# Mutating a minibinder against a DUF424 family protein

The target is a DUF424 family protein from Candidatus Woesearchaeota archaeon.

Target sequence: MNFIVAQKQGPHGIILIVTDKDLIGHLFSEGNKQLDLTKEFYHGEEKNKEQVKSILGQAQHLHVTGKHAVALGIEQNLIDPKRILWVQQVPHAEVVME

Starting binder sequence: MSDLEIISEELKKIKDKKLYSKQKEKIIFVLESGDITALQALDDLFKAKYEKKSPELSKFIATIAKVVSNLSHKEAKKLMKETKEFLEKNN

This is the structural model for those sequences.
Amino acid sequence: MNFIVAQKQGPHGIILIVTDKDLIGHLFSEGNKQLDLTKEFYHGEEKNKEQVKSILGQAQHLHVTGKHAVALGIEQNLIDPKRILWVQQVPHAEVVME
Amino acid sequence: MSDLEIISEELKKIKDKKLYSKQKEKIIFVLESGDITALQALDDLFKAKYEKKSPELSKFIATIAKVVSNLSHKEAKKLMKETKEFLEKNN
């Protein structure tokens, strides 16, 4: 599985948006929850798993969407499984480093 | 009182300005996403991290999340964008 990665520079470090490639261009809605992956916010470069692993730990803020992206964040001990939110079986996690 | 005014009044209650300044870019980033779910995830995270250290900061995020959750998805996205712009203007 490949990912789409956007990287932004902030004053306190880099911010990474990591999304399962196959979710880009889709909208997920369930009750009062929504993930809108049609937005330019999610546009980025395609990267494989190893490329993403090499950069995840450098971020001060992670915005992670999709079962493969979230699983990778869990594997890297960056995402707490208890803090995952779900919309139509699509997981999302926010991670903020100190 | 409008939704943005509610958010503005809650912002004024934050006592630890240094902590807020440090976290502001993350709040703005999530608001820029326009994802209601991302905002809810941030609220849960800030409650866990800051409820004891800075209850006003935790309450501020909770207030945004609550107000947004009461709106249609279209209106919620609009308010998230407006809130982002408001926070960018007001340090």

All structures and binding changes here come from a computational model, not from measurements.

## Helix 3 and the loop before it

Problem: Is it true that Ala41Met would leave binding unaffected?

Solution: No, predicted binding drops. The binder's Ala41, in helix 3, rests against target Leu85 and Glu94. With methionine the binder cannot be placed reliably, which suggests too little room for a long side chain. The parent sequence, meaning the best design so far, changes only when a step improves on it.

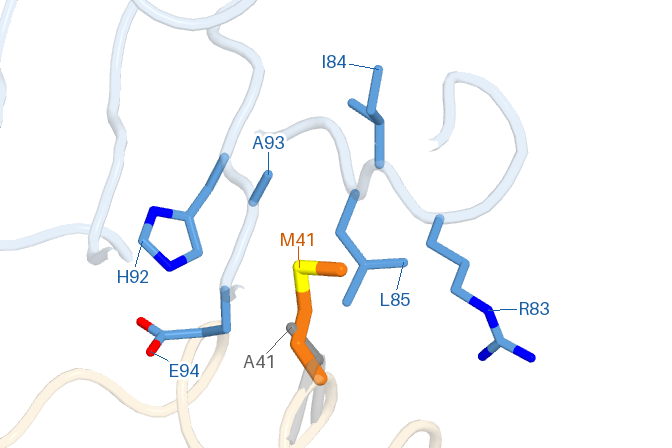
Ala41Met, with the old side chain gray, the new one orange and target residues blue, including Leu85, His92 and Glu94. Each close-up shows one of several predicted models, with close polar atoms joined by dashes; the text goes by what most predictions agree on, which may be fewer bonds.

Problem: Does Asp35Tyr improve binding, or is it a liability?

Solution: It is a severe predicted liability. The binder's loop residue Asp35 lies against target Leu35 and hydrogen-bonds to target Tyr42 and the Asp36 backbone. The variant has no dependable modelled arrangement; a bulky ring probably cannot fit this polar network.

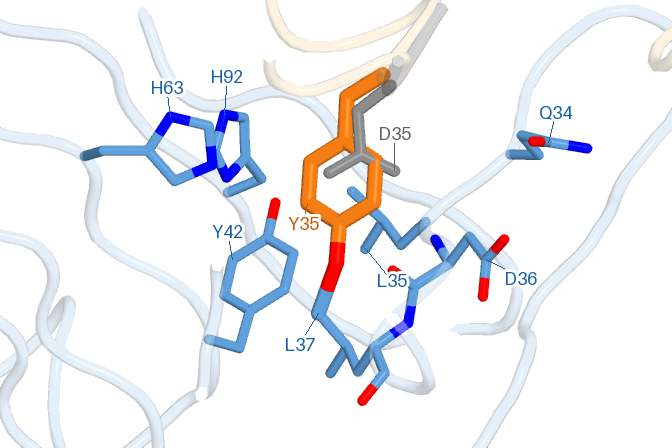
Asp35Tyr beside target Leu35, Asp36 and Tyr42.

## Helices 4 and 5

Problem: In which direction, if any, does His73Lys move binding?

Solution: Sharply downward, in the prediction. From helix 5, the binder's His73 hydrogen-bonds to target Gln34 and the Gly31 backbone. The lysine variant's placement is uncertain, perhaps because a flexible charged chain cannot reproduce the ring's geometry.

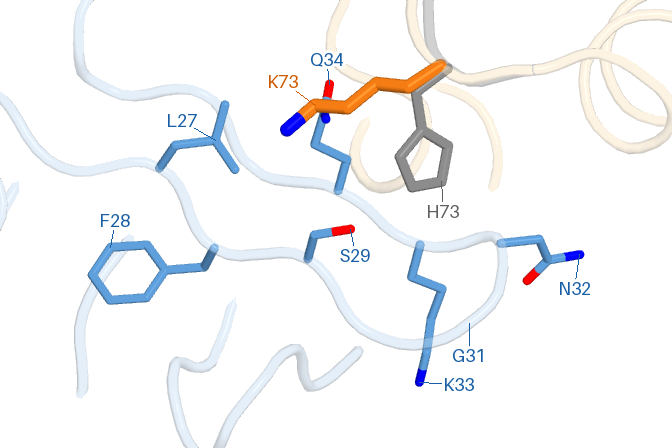
His73Lys overlaid on the parent complex, near target Ser29, Gly31 and Gln34.

Problem: How should Val67Phe rank against the parent sequence?

Solution: Far below it in predicted binding. The binder's Val67, in helix 4, makes no consistent contact with the target, and the variant yields no trustworthy complex. Contacts do not explain this, though the larger ring may disturb the binder's own fold.

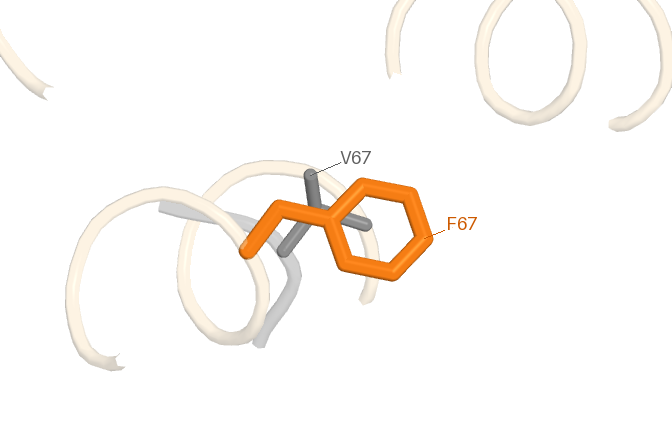
Val67Phe, with no target residue near enough to draw.

## Where helices 2 and 3 meet the target

Problem: Would Ser33Asp leave binding unaffected?

Solution: Yes, predicted binding is essentially unaffected. The binder's Ser33, in helix 2, touches target Phe41 and makes a backbone hydrogen bond to Lys39. Aspartate keeps both, adding a salt bridge to target Lys39, a hydrogen bond to Tyr42 and contact with His63. Binder Thr37 loses a backbone hydrogen bond to target Gln34, possibly offsetting these gains.

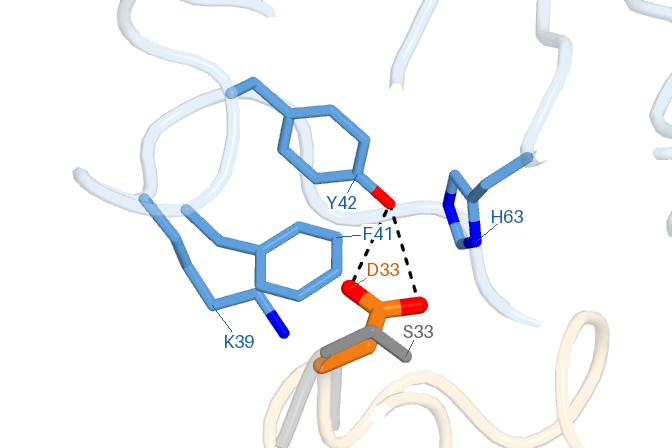
Ser33Asp among target Lys39, Phe41, Tyr42 and His63.

Problem: Is Phe29Asn an improvement or a liability?

Solution: A major liability, by the model's estimate. The binder's Phe29, in helix 2, nestles among target Lys8, Ile15, Ile17, Phe41, His61 and His63. No convincing complex emerges with asparagine, which is probably too small and polar for this largely hydrophobic patch.

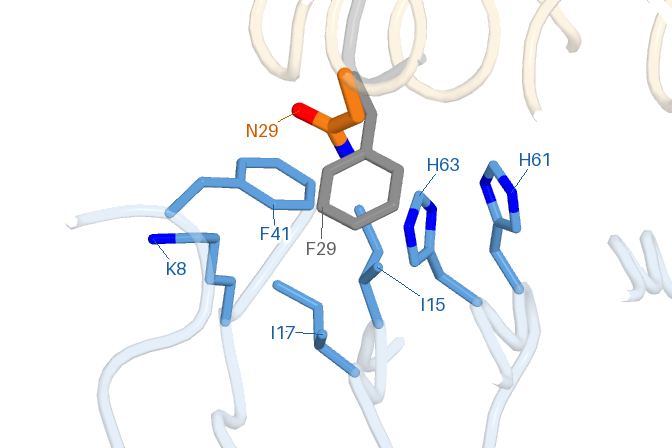
Phe29Asn overlaid on the parent complex, facing target Ile15, Ile17 and Phe41.

Problem: For Thr37Gln, what is the direction of any change in binding?

Solution: Downward: predicted binding deteriorates greatly. The binder's Thr37, in helix 3, hydrogen-bonds to the backbone of target Gln34 and fits against Leu35, Leu85 and Val87. The variant cannot be positioned with confidence. Threonine's compact pairing of hydroxyl and methyl likely suits this spot better than a long amide.

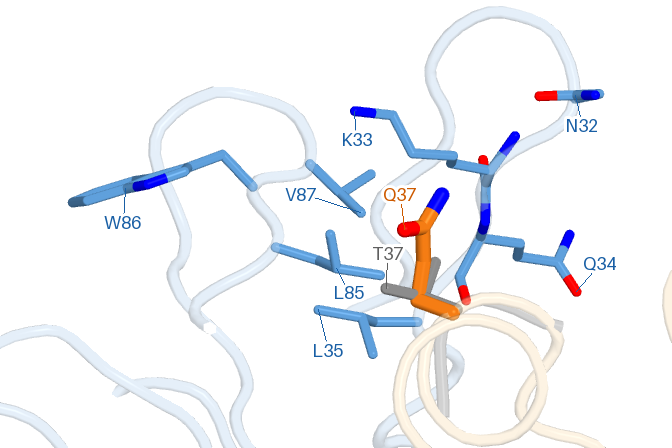
Thr37Gln overlaid on the parent complex, with target Gln34, Leu35, Leu85 and Val87.

Problem: Where does Phe29Leu rank relative to the parent sequence?

Solution: Far above it in predicted binding, so Leu29 is carried forward. Leucine retains the contacts with target Lys8, Ile15, Ile17, Phe41 and His61, giving up His63, while binder Glu25 gains contact with target Gly10. Taken with the asparagine result, this suggests the patch needs a hydrophobic group and accommodates leucine more comfortably than a rigid ring.

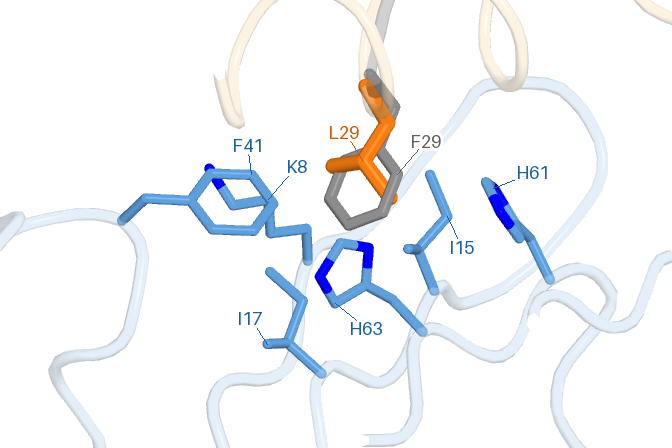
Phe29Leu among target Ile15, Ile17, Phe41, His61 and His63.

Problem: Is it true that Ser21Asp would make no difference to binding?

Solution: Yes, computed binding stays about the same. Either residue at this helix 2 position only grazes target His12. Binder Glu25 trades its contact with target Gly10 for contact and a hydrogen bond with His61, to no evident benefit.

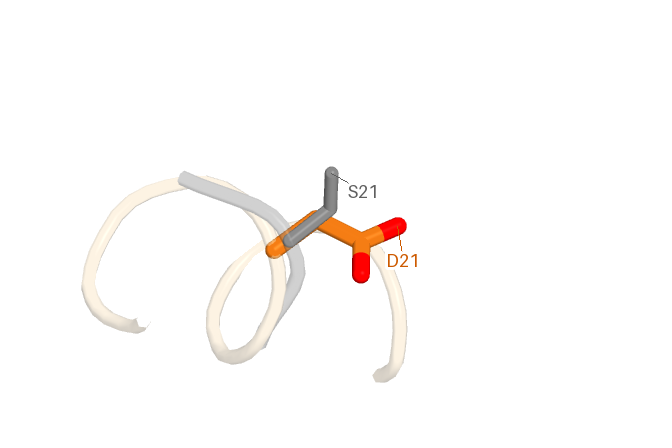
Ser21Asp, with no target residue within drawing distance.

Problem: Does Tyr50Leu help binding or hinder it?

Solution: It hinders predicted binding. The binder's Tyr50, in helix 3, hydrogen-bonds to target Glu98. Leucine has no hydroxyl to offer and makes no lasting target contact, so it may leave a greasy side chain exposed.

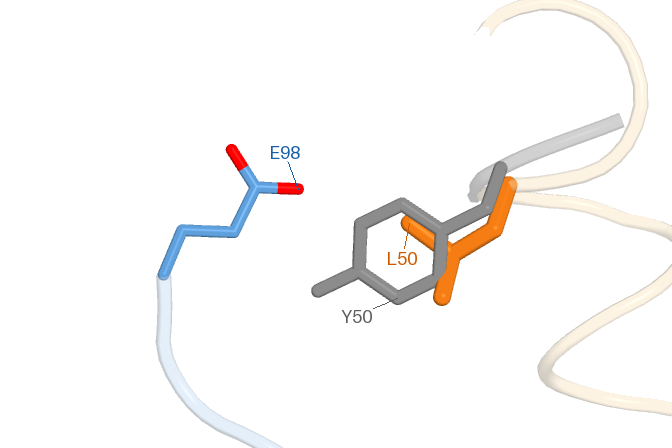
Tyr50Leu near target Glu98.

Problem: Which way, if either, does Ala38Thr shift binding?

Solution: No shift is predicted. The binder's Ala38, in helix 3, touches target His92. Threonine adds a hydrogen bond to that residue and reaches target His63 and Glu94, while binder His73 loses its hydrogen bond to target Gln34. A slightly larger residue seems to fit, but extra contacts need not bring a gain.

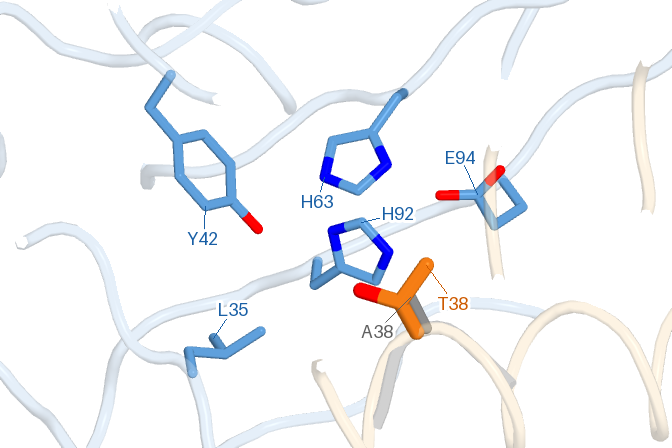
Ala38Thr beside target His63, His92 and Glu94.

Problem: How does Tyr50Ser compare with the parent sequence?

Solution: Level with it in modelled binding. Like leucine, serine loses the hydrogen bond to target Glu98, so that loss alone cannot explain leucine's drop. The position may simply prefer a side chain with a polar group.

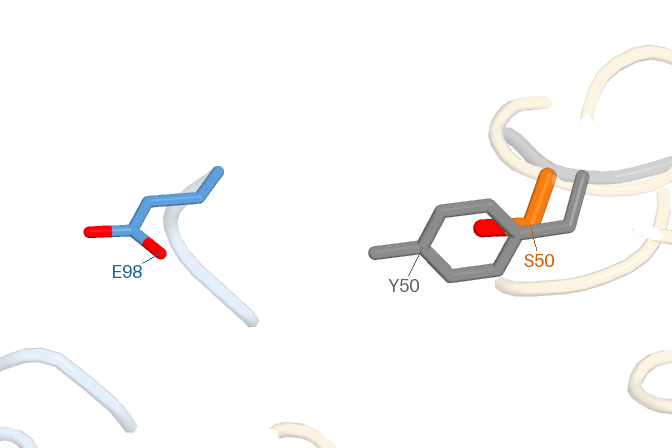
Tyr50Ser near target Glu98.

## Around target Phe41, Gln34 and His61

Problem: Would binding be unchanged by Glu32His?

Solution: Yes, little change is expected. The binder's Glu32, in helix 2, forms a salt bridge with target Lys8 and leans on Phe41. Histidine keeps only the Phe41 contact, so the salt bridge appears dispensable.

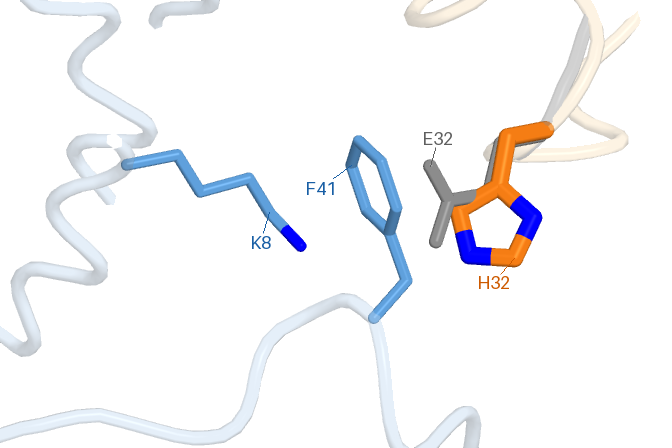
Glu32His beside target Lys8 and Phe41.

Problem: Is His73Ile an asset or a liability for binding?

Solution: It is a large predicted liability. Isoleucine's side chain cannot make the histidine's hydrogen bonds to target Gly31 and Gln34, and no reliable complex results. Since lysine also fares badly, the site seems to need histidine's combination of shape and hydrogen bonding.

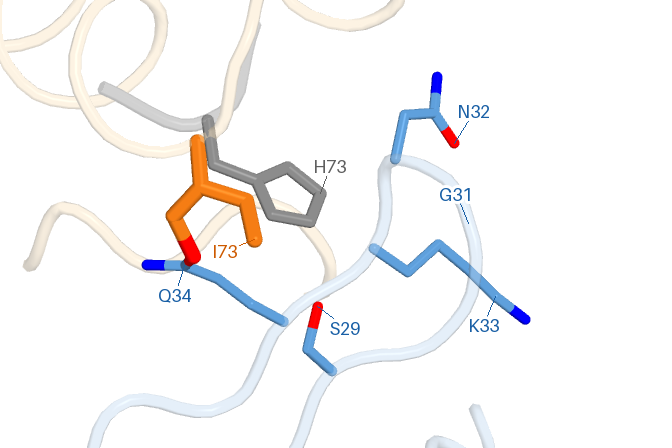
His73Ile beside target Ser29, Gly31 and Gln34.

Problem: In what direction, if any, does Val30Asn take binding?

Solution: Steeply downward, according to the model. The binder's Val30, in helix 2, only brushes target His61 and Glu94, and the variant's binding mode is unresolved. Such light contacts do not explain the drop; asparagine may weaken the helix or its hydrophobic packing.

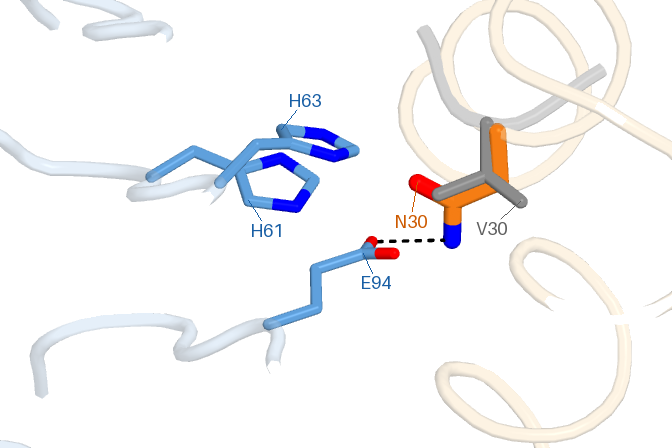
Val30Asn near target His61, His63 and Glu94.

Problem: Where should Glu32Ile stand against the parent sequence?

Solution: Below it in predicted binding. Isoleucine keeps contact with target Phe41 and loses the Lys8 salt bridge, as the tolerated histidine does. Binder Lys22 gains contact with target His12, while binder Glu25 loses target Gly10. These changes give no clear explanation, though isoleucine's branching near the backbone may sit poorly here.

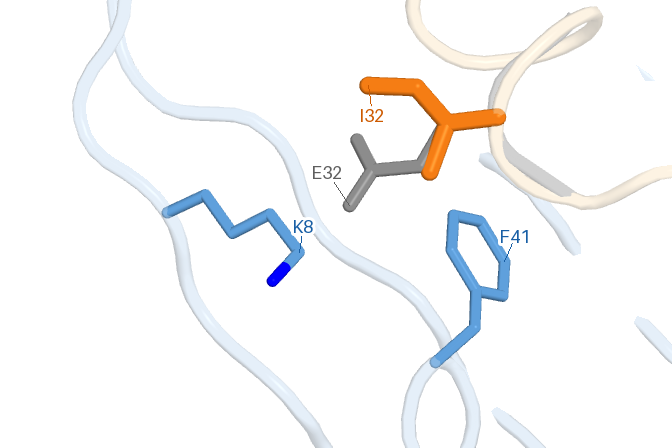
Glu32Ile beside target Lys8 and Phe41.

## Along the target from Asn32 to Tyr42

Problem: Is it true that Gln40Lys would leave binding as it is?

Solution: No, predicted binding falls a long way. The binder's Gln40, in helix 3, lightly touches target Asn32, Lys33 and Leu85. A positive charge might be repelled by target Lys33, but the variant gives no dependable structure in which to check this.

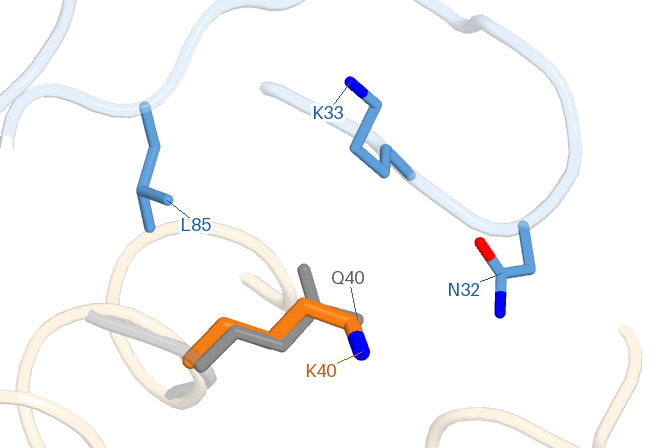
Gln40Lys near target Asn32, Lys33 and Leu85.

Problem: Does Ser33Gln strengthen binding or weaken it?

Solution: It greatly weakens predicted binding. Glutamine keeps serine's contacts, reaches target His63 and hydrogen-bonds to Tyr42. Binder Asp35 gains contact with target Gln34 and Asp36 but loses its own hydrogen bond to Tyr42, and binder His73 loses its bond to target Gln34. The tolerated Ser33Asp preserves both bonds, so the longer glutamine may be upsetting the loop's network.

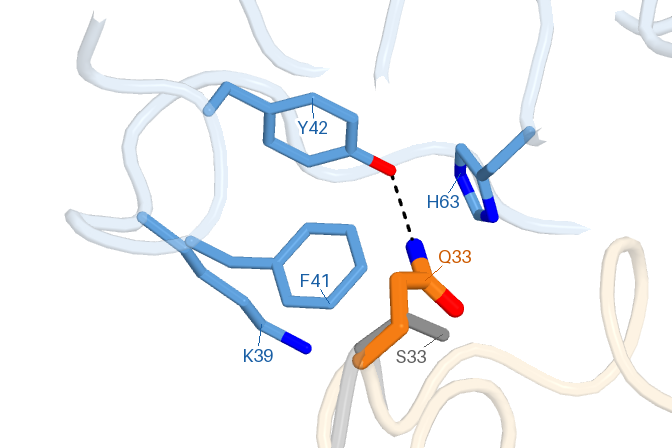
Ser33Gln among target Lys39, Phe41, Tyr42 and His63.

Problem: For Asp35Asn, which way does binding move, if at all?

Solution: Upward: predicted binding improves greatly, and Asn35 joins the parent sequence. Asparagine keeps the contact with target Leu35 and the hydrogen bonds to Tyr42 and the Asp36 backbone, and now also lies against Asp36. Unlike tyrosine, it removes a negative charge near that acidic residue while preserving shape, a plausible reason for the gain.

Elsewhere, binder Ile36 and Lys77 settle against target Lys33 and Asp36, respectively. Binder His73 switches a hydrogen bond from target Gln34 to Ser29, and binder Ser33 loses its backbone bond to target Lys39.

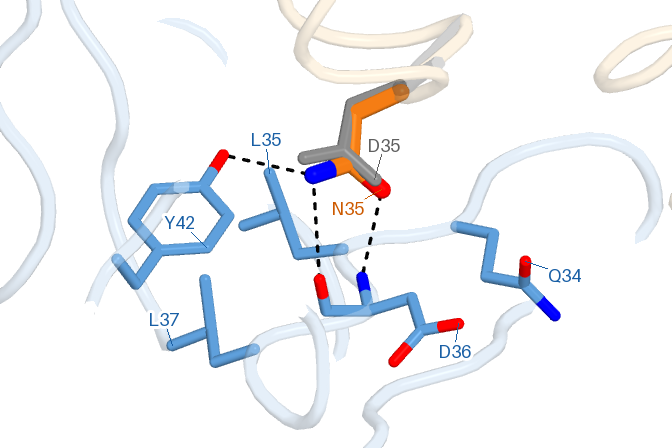
Asp35Asn beside target Leu35, Asp36 and Tyr42.

## The whole interface

The best design carries two mutations, Phe29Leu and Asp35Asn. Its interface is modelled with confidence, and its predicted binding is far better than that of the starting binder.

Final binder sequence: MSDLEIISEELKKIKDKKLYSKQKEKIILVLESGNITALQALDDLFKAKYEKKSPELSKFIATIAKVVSNLSHKEAKKLMKETKEFLEKNN

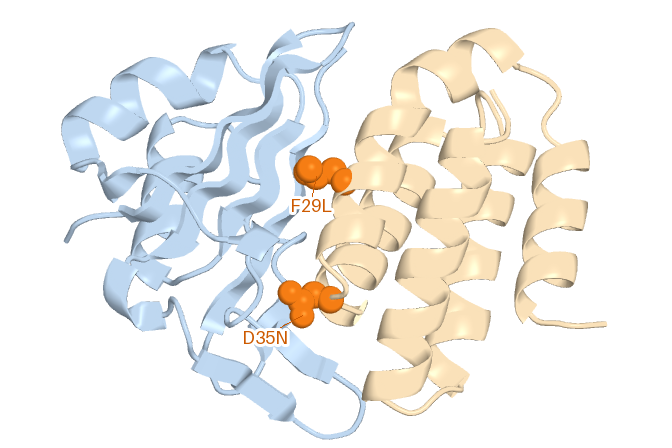
The final complex, with the target pale blue, the binder pale orange and the mutated side chains as orange spheres.

The predictions favor an interface carried by binder positions 29, 35, 37 and 73. Position 29 does best with hydrophobic leucine against target Ile15, Ile17 and Phe41. Position 35 favors a compact, neutral amide that hydrogen-bonds to target Tyr42 and the Asp36 backbone. Threonine at 37 and histidine at 73 are worth keeping for their close fit and hydrogen bonds around the target's Ser29 to Leu35 stretch.

The model tolerates Ser21Asp, Glu32His, Ser33Asp, Ala38Thr and Tyr50Ser individually, but rewards none of them. On the binder, it disfavors added bulk at 35, 37, 41 and 67, glutamine at 33, asparagine at 29 or 30, lysine at 40 or 73, and the purely aliphatic replacements tried at 32, 50 and 73. Overall, the predictions favor conservative adjustments of size or charge at positions that already engage the target closely.